# A minibinder against a cyanobacterial Fis family transcriptional regulator

The starting design is a helical, 93-residue minibinder that rests its first helix against a mostly helical patch of the target, a Fis family transcriptional regulator from Cyanobacteriota (possibly a single domain of it).

Target sequence: MEPVSLIVTALTAGAVAAAKDTAEKGVKDTYQGLKTLIKRKFANDALAQAMVEAKPEDIKKAEGLLKDKIVEAGVDKDNEITKLAQDLLDKLQEQPGGQQIITQNISNVKYAATSGTGNASISGITEHGTSKDD

Starting design: NSSEESDEEEKELLEEFIVILKLYLKAFEQNPDEDDIEELWRSLQQDVENFEEKFEDYPRYRRKVREFLREVRNNNPGDFDVIREFAEKLENT

Predicted starting complex, target first:
């Protein structure tokens, strides 16, 4: 999942999951930490701060503006933020019902399905890692 | 070639704009100091200008947004009633 979509998905799914009475402390803490880091990037943008705290349905409706602000402020290039967003989604996948929450709130489901056939995801992962012979 | 696709695109754009106006109302409600109010008002003006362009293919809404932009430019920063009234107009359209 590309970084901008990862962050938006984590904010919306995190908001839904953290609001549940049964939400685990790790999910709530990770979601709160994610919001804190993102709001720091938006320190001079009161609208963007309000968007981070908005209801999931409102975030979805204004998703385009939120994505633009994420790119403008460099939120998508902050490795701590993207790692925390991924960590939140990983924690949700481990919880009962968490995968449904992610699926219902995913930012680019159509692109994810299309890339699932494909070459774009594989070229992003990369063989530079090492593994192989040379 | 389908009016359904055009109507859906128009609806999504309008819903996005309405949400953004309501988020501005929420940001103003927090009673920021005078400098924050002026900066937030300037940000609102810029977003309204951007949406005027996005409504290029929908002349009725573009005209309404242009009229609203004049209201924003001519009123004191932080005049919440201007924003609220316009958002309500759009919801009833």
């Amino acid at each position: 999942m590309e970084p901008v979509s990862l962050i938006v998905t984590a904010l919306t799914a995190g908001a839904v999951a953290a609001a549940k009475d049964t939400a685990e402390k790790g999910v709530k803490d990770t979601y709160q930490g994610l919001k804190t880091l993102i709001k720091r990037k938006f320190a001079n943008d009161a609208l963007a701060q309000a968007m981070v705290e908005a209801k999931p349905e409102d975030i979805k409706k204004a998703e385009g503006l939120l994505k633009d602000k994420i790119v403008e402020a460099g939120v998508d290039k902050d490795n701590e933020i993207t790692k925390l967003a991924q960590d939140l989604l990983d924690k949700l996948q481990e919880q009962p019902g968490g995968q449904q929450i992610i699926t219902q709130n995913i930012s680019n489901v159509k692109y994810a399905a299309t890339s699932g056939t494909g070459n774009a995801s594989i070229s992003g992962i990369t063989e530079h890692g090492t593994s192989k012979d040379d | 070639n389908s009016s359904e696709e055009s109507d859906e695109e128009e609806k999504e754009l309008l819903e996005e704009f309405i949400v953004i106006l309501k988020l501005y109302l929420k940001a103003f409600e927090q009673n920021p100091d005078e400098d924050d109010i002026e900066e937030l008002w300037r940000s609102l003006q810029q977003d309204v200008e951007n949406f005027e362009e996005k409504f290029e293919d929908y002349p009725r809404y573009r005209r309404k947004v242009r009229e609203f932009l004049r209201e924003v430019r001519n009123n004191n920063p932080g005049d919440f009633d201007v924003i609220r009234e316009f958002a309500e107009k759009l919801e009833n359209t």

Along binder helix 1, Glu16 lies against target Lys61 and Ala62, and Val19 against target Asp58 and Lys61. Binder Ile20 meets target Leu65, Leu23 covers target Ala50 and Met51, and Tyr24 rests on target Leu47. From binder helix 2, Leu40 reaches target Ala46.

All structures and outcomes here are computed predictions, untested by experiment. Each variant is built from and compared with the reference, the best design up to that point.

## Leu23His and Tyr24Phe

Binder Leu23, on target Ala50 and Met51, becomes histidine, and Tyr24, on target Leu47, becomes phenylalanine. For predicted binding, the pair is strongly detrimental. The variant has no reliable placement on the target. A polar ring may suit this nonpolar patch poorly, though the lost tyrosine hydroxyl could also matter.

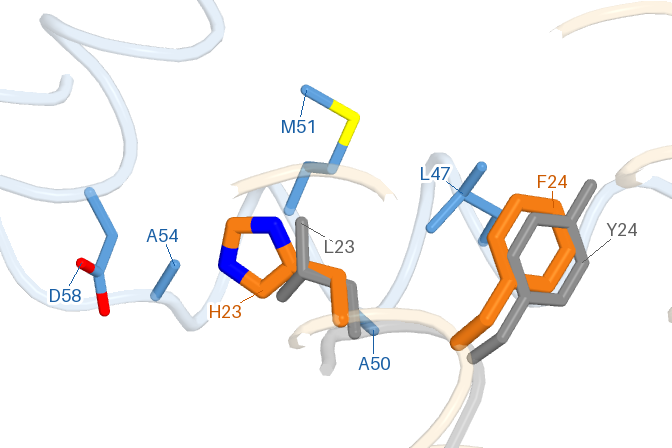
Leu23His and Tyr24Phe near target Leu47, Ala50 and Met51, with old side chains gray, new ones orange and target residues blue. Each close-up shows one of several predicted models, with close polar atoms joined by dashes; some don't hold up in repeat predictions, and the text doesn't count them.

## Leu23Tyr and Glu39Gln

Tyrosine replaces binder Leu23 over target Ala50 and Met51, while glutamine replaces Glu39, which grazes target Asn44. In the model, this looks like a worse binder than the reference. Its position is uncertain, possibly because an aromatic ring fits badly in the leucine's space.

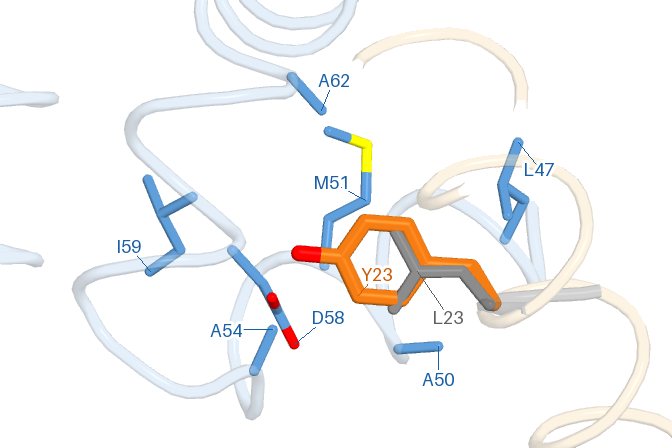
Leu23Tyr, overlaid on the reference pose, near target Leu47, Ala50 and Met51.

## Glu16Arg, Val19Leu and Tyr24Leu

Binder Glu16 and Val19 flank target Lys61, and binder Tyr24 meets target Leu47. Substituting arginine, leucine and leucine produces much weaker predicted binding. No dependable bound arrangement emerges. Arginine may repel the target lysine, but either leucine could also disturb the fit.

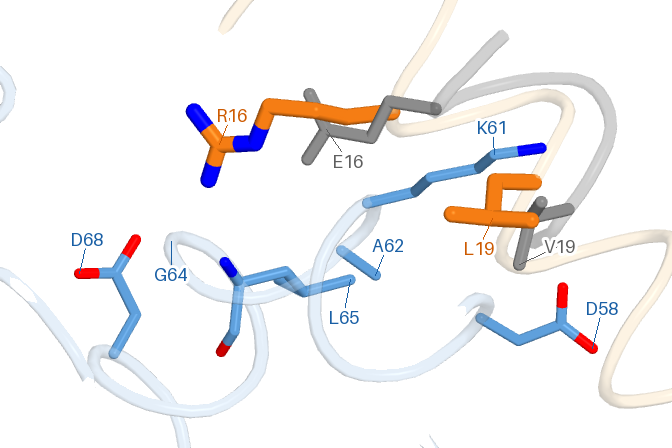
Glu16Arg and Val19Leu near target Asp58, Lys61 and Ala62.

## Leu23Trp and Lys26Arg

Binder Leu23, against target Ala50 and Met51, becomes tryptophan, and Lys26, lightly touching target Glu53, becomes arginine. The predicted change in binding is a large decrease. The binder cannot be placed with confidence. Since arginine preserves the charge, crowding by the bulky indole seems the likelier cause.

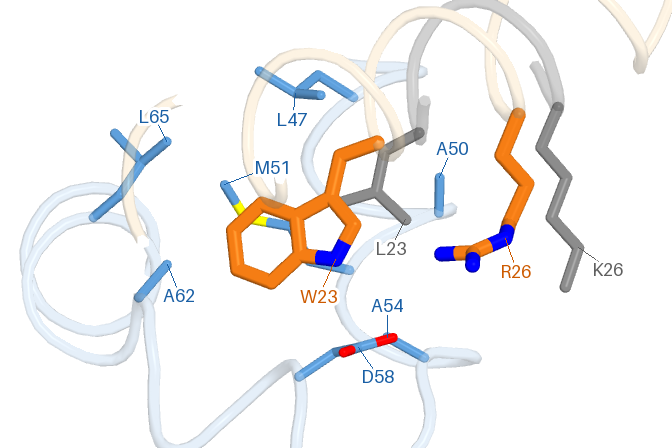
Leu23Trp and Lys26Arg near target Ala50, Met51 and Ala54.

## Glu9Asp and Lys54Arg

These charge-preserving substitutions affect binder Glu9 in helix 1 and Lys54 in helix 2, neither in steady contact with the target. For predicted binding, they are beneficial, and the variant becomes the reference. Neither new side chain holds a contact here, so the contacts do not explain the gain.

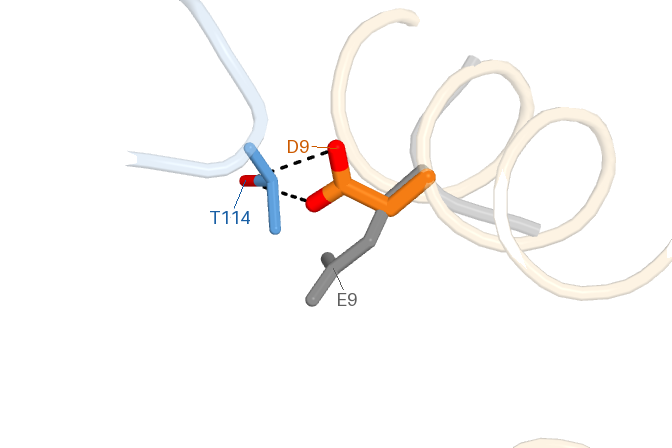
Glu9Asp and target Thr114, with the previous binder overlaid on the new pose.

## Glu5Asp and Glu15Lys

In binder helix 1, Glu5, with no lasting target contact, becomes aspartate, and Glu15, against target Lys61, becomes lysine. The modelled variant looks like a poorer binder than the reference. Its docking is uncertain, perhaps because a positive charge now faces the target lysine.

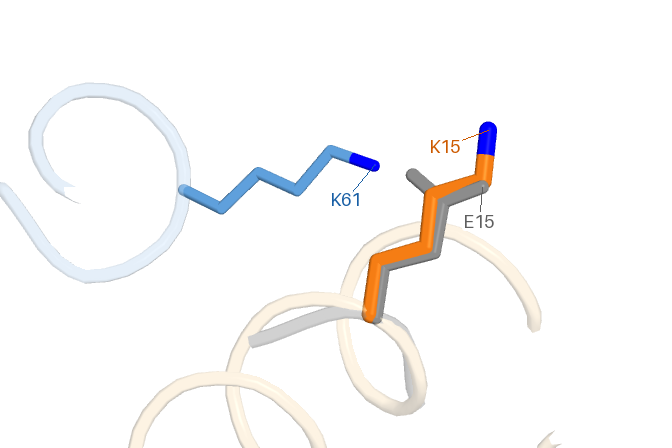
Glu15Lys, overlaid on the reference pose, beside target Lys61.

## Val19Ala, Tyr24Leu and Leu40Asp

Binder Val19 contacts target Asp58 and Lys61, Tyr24 contacts target Leu47, and Leu40 brushes target Ala46 and Leu47. Changing them to alanine, leucine and aspartate yields far weaker computed binding. No clear pose remains. Smaller side chains probably sacrifice packing, and aspartate brings charge toward a nonpolar surface.

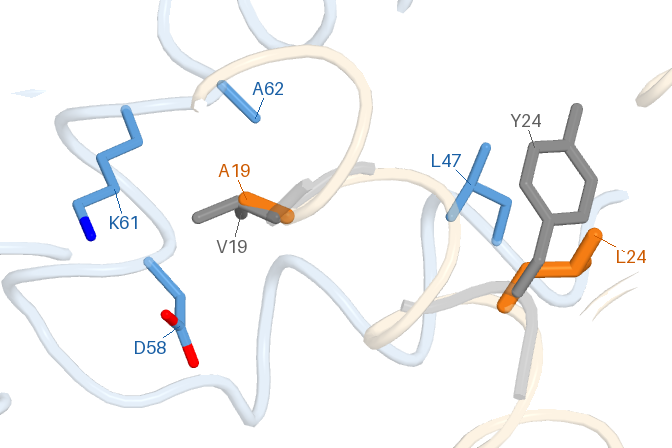
Val19Ala and Tyr24Leu near target Leu47, Asp58 and Lys61.

## Lys26Phe and Ala27Arg

Phenylalanine replaces binder Lys26, which in this reference lies on target Ala50, and arginine replaces Ala27, on target Ala46. The expected effect on binding is a steep decrease. The complex is poorly defined. A long, charged arginine may be hard to accommodate here, although the phenylalanine could share responsibility.

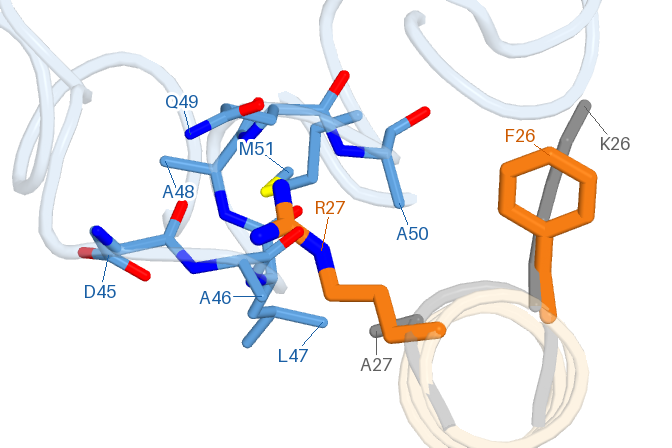
Lys26Phe and Ala27Arg, overlaid on the reference pose, near target Ala46, Leu47 and Ala50.

## Asp9Tyr, Leu23Lys and Tyr24Thr

Binder Asp9, outside the interface, becomes tyrosine. Binder Leu23 and Tyr24, together covering target Leu47, Ala50 and Met51, become lysine and threonine. The combination is predicted to be highly detrimental to binding, and gives no trustworthy pose. Lysine would bury a charge, and threonine offers less packing surface than tyrosine.

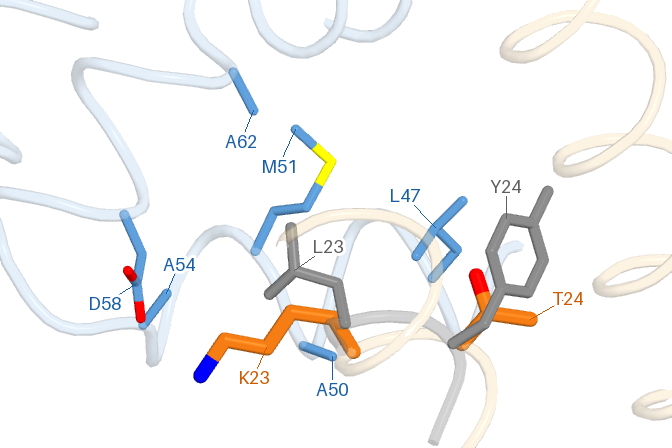
Leu23Lys and Tyr24Thr near target Leu47, Ala50 and Met51.

## Glu12Tyr and Asn31Asp

Binder Glu12, in helix 1 with no steady target partner, becomes tyrosine, and loop residue Asn31, grazing target Ala46, becomes aspartate. The prediction is a worse binder than the reference. Tyr12 just reaches target Lys61, while Asp31 loses the loop's contact. Removing an acid near the target lysine may contribute, but these faint contacts explain little.

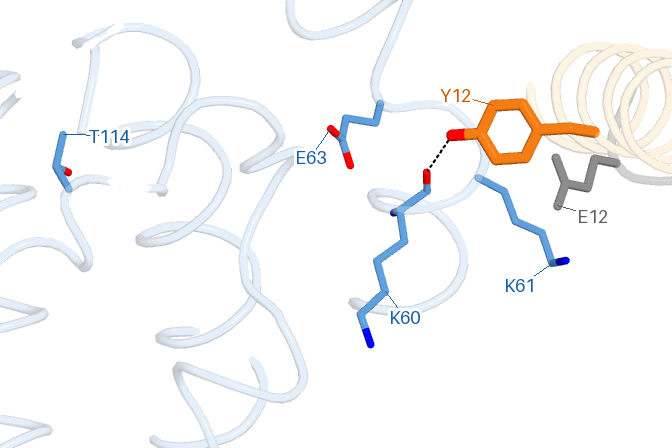
Glu12Tyr near target Lys60, Lys61 and Glu63.

## Val19Thr, Lys26Arg and Glu39Gln

Binder Val19 sits on target Asp58 and Lys61, Lys26 sits on target Ala50, and Glu39 has no steady contact. Threonine, arginine and glutamine in their places produce weaker modelled binding. Thr19 keeps the valine's partners, Arg26 lies against target Glu53 and hydrogen-bonds to its backbone, and Gln39 skims target Asn44. Partly burying the threonine hydroxyl may cost more than the new contacts return.

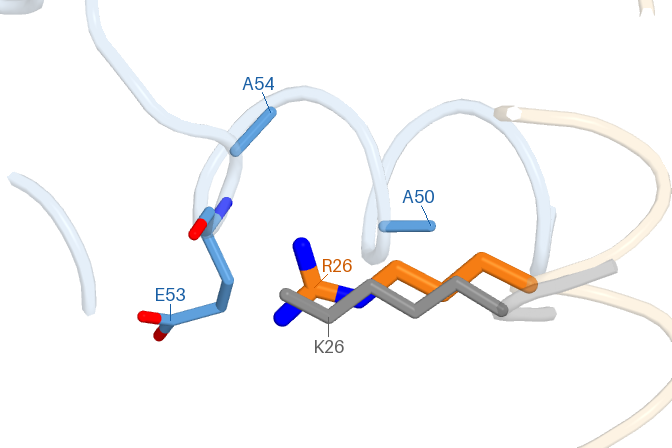
Lys26Arg near target Ala50, Glu53 and Ala54.

## Asp9Glu, Ala27Leu and Glu56Arg

Binder Ala27, on target Ala46, grows to leucine. Binder Asp9 reverts to glutamate and loop residue Glu56 becomes arginine; neither old residue holds a target contact. Predicted binding increases, and all three substitutions carry forward.

Leu27 spans target Ala46, Leu47 and Ala50. Binder Glu16 and Val19 gain contact with target Ala62, and Glu16 leaves target Lys61 and hydrogen-bonds to the backbone of target Leu65. Glu9 and Arg56 find no steady partner. Fuller nonpolar coverage by leucine is a plausible reason, though its effect is not isolated.

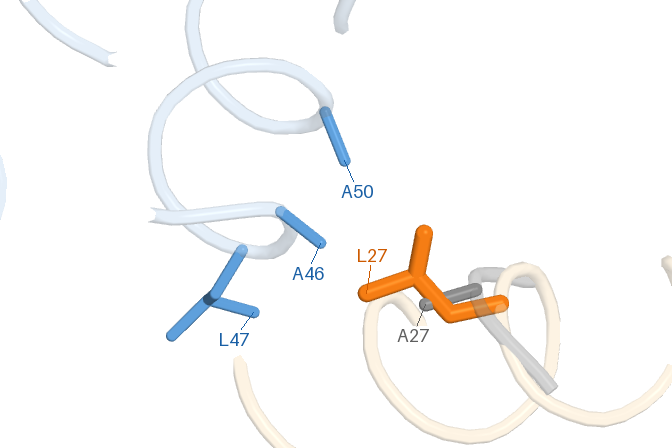
Ala27Leu near target Ala46, Leu47 and Ala50, with the previous binder overlaid on the new pose.

## Glu16Leu, Leu40Gln and Arg56Leu

Leucine replaces both binder Glu16, which touches target Ala62 and bonds to the target Leu65 backbone, and the noncontacting Arg56. Glutamine replaces binder Leu40, at the edge of target Ala46. For computed binding, the set is very detrimental. Leu16 still meets target Ala62 and Gln40 still grazes target Ala46, but the binder shifts. The lost hydrogen bond may have helped hold it in register.

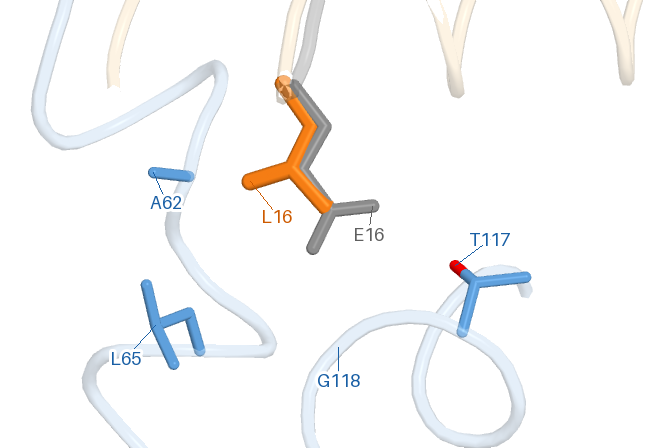
Glu16Leu near target Ala62 and Leu65, with the reference binder overlaid on the new pose.

## Leu27Thr and Arg56Met

Binder Leu27, across target Ala46, Leu47 and Ala50, becomes threonine, and Arg56, off the interface, becomes methionine. The model suggests a much worse binder than the reference, with no settled placement. Short, polar threonine probably cannot cover the patch as leucine does, though the loop change may count too.

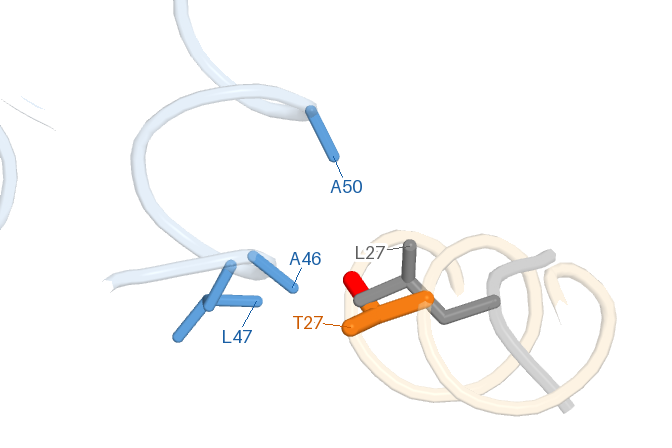
Leu27Thr near target Ala46, Leu47 and Ala50.

## Tyr24Glu and Arg56Tyr

Glutamate replaces binder Tyr24 on target Leu47, and tyrosine replaces the noncontacting binder Arg56. The result is weaker predicted binding. Glu24 still meets target Leu47 and Tyr56 has no steady partner. Binder Glu16 regains target Lys61, while binder Leu23 loses target Ala50. A carboxylate is presumably a poorer neighbor for leucine than an aromatic ring.

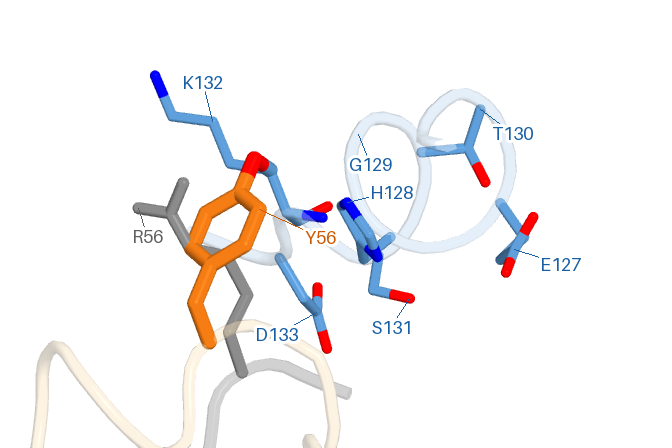
Arg56Tyr with target residues Glu127 through Asp133.

## Val19Phe, Leu27Ile and Arg56Val

Binder Val19, among target Asp58, Lys61 and Ala62, becomes phenylalanine. Binder Leu27, on target Ala46, Leu47 and Ala50, becomes isoleucine, and the noncontacting Arg56 becomes valine. Computed binding drops sharply, leaving no reliable pose. Phenylalanine may be too large for its site, and isoleucine's branch near the backbone may alter the fit.

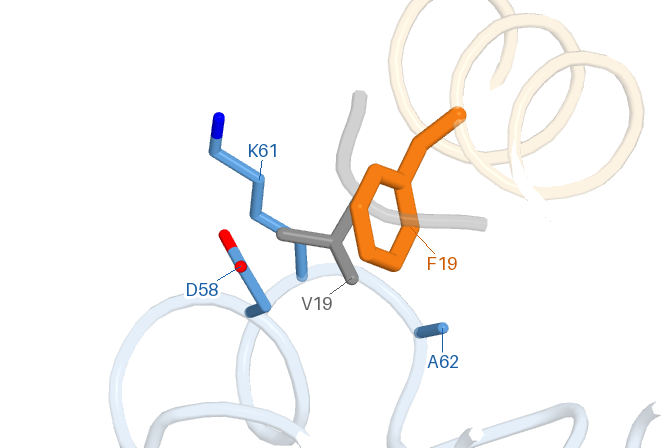
Val19Phe near target Asp58, Lys61 and Ala62.

## Ile20Val, Asn50Arg and Glu52Val

Binder Ile20, now touching target Leu47, Met51 and Leu65, shortens to valine. In binder helix 2, Asn50 and Glu52, both without steady target contacts, become arginine and valine. For predicted binding, this is strongly beneficial, and the variant becomes the reference.

Val20 keeps only target Leu65, and Val52 stays off the interface. Arg50 lies against target Leu65 and forms a salt bridge with target Glu72, despite the nearby positive charge of target Lys69. That lysine pairs with binder Asp47. Binder Glu16 gains target Lys61 and a hydrogen bond to the target Gly64 backbone, while binder Glu15 and Leu23 lose target Lys61 and Ala50, respectively. The salt bridges from helix 2 likely outweigh the lost packing, but no substitution is tested alone.

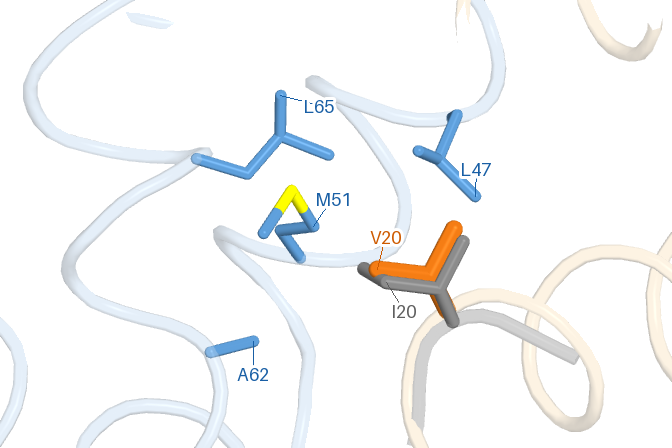
Ile20Val near target Leu47, Met51 and Leu65.

## Asp7Met and Glu71Asp

Binder Asp7 in helix 1 becomes methionine, and Glu71 in helix 3 becomes aspartate; neither old residue steadily touches the target. The modelled variant looks neither better nor worse than the reference, which is retained. The new side chains also lack contacts, consistent with their making little difference.

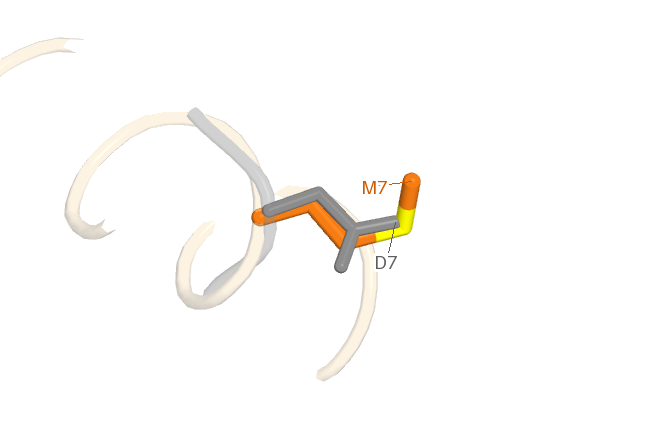
Asp7Met, with the reference binder overlaid on the new pose and no target residue close enough to draw.

## The final design and what the target favors

The best design combines Ile20Val, Ala27Leu, Asn50Arg, Glu52Val, Lys54Arg and Glu56Arg. It is predicted to bind far better than the start, with a confidently modelled interface.

Final sequence: NSSEESDEEEKELLEEFIVVLKLYLKLFEQNPDEDDIEELWRSLQQDVERFVERFRDYPRYRRKVREFLREVRNNNPGDFDVIREFAEKLENT

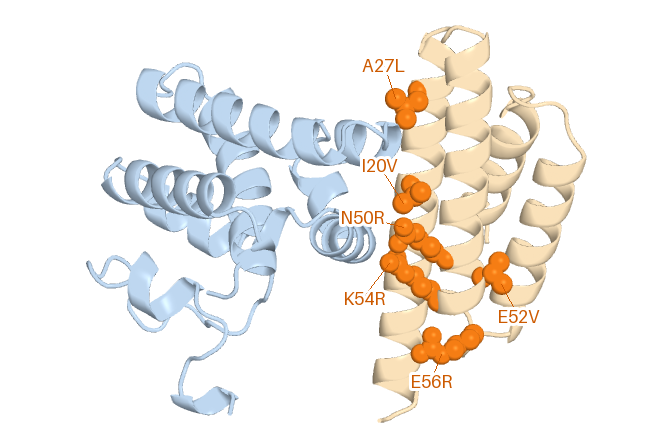
The final complex, with the target pale blue, the binder pale orange and side chains that differ from the start as orange spheres.

The predictions favor a closely fitted nonpolar stripe on binder helix 1. Leu23, Tyr24 and Leu27 cover target Ala46, Leu47, Ala50 and Met51. Compact valines suit binder position 19, against target Asp58, Lys61 and Ala62, and position 20, against target Leu65.

Around that stripe, they favor polar partners. Binder Glu16 hydrogen-bonds to the backbone of target Gly64 and Leu65, and in the final model binder Asp47, Arg50 and Arg54 form salt bridges with target Lys69, Glu72 and Asp68, respectively. Binder Arg56 has no steady contact, yet every variant replacing it fares worse, always alongside an interface change.

Because substitutions come in groups, preferences at single positions remain inferences. On the binder, the predictions argue against aromatic or charged residues at 23, replacing the tyrosine at 24, polar or charged residues at 27, changing size or polarity at 19, and giving up the glutamates at 15 and 16.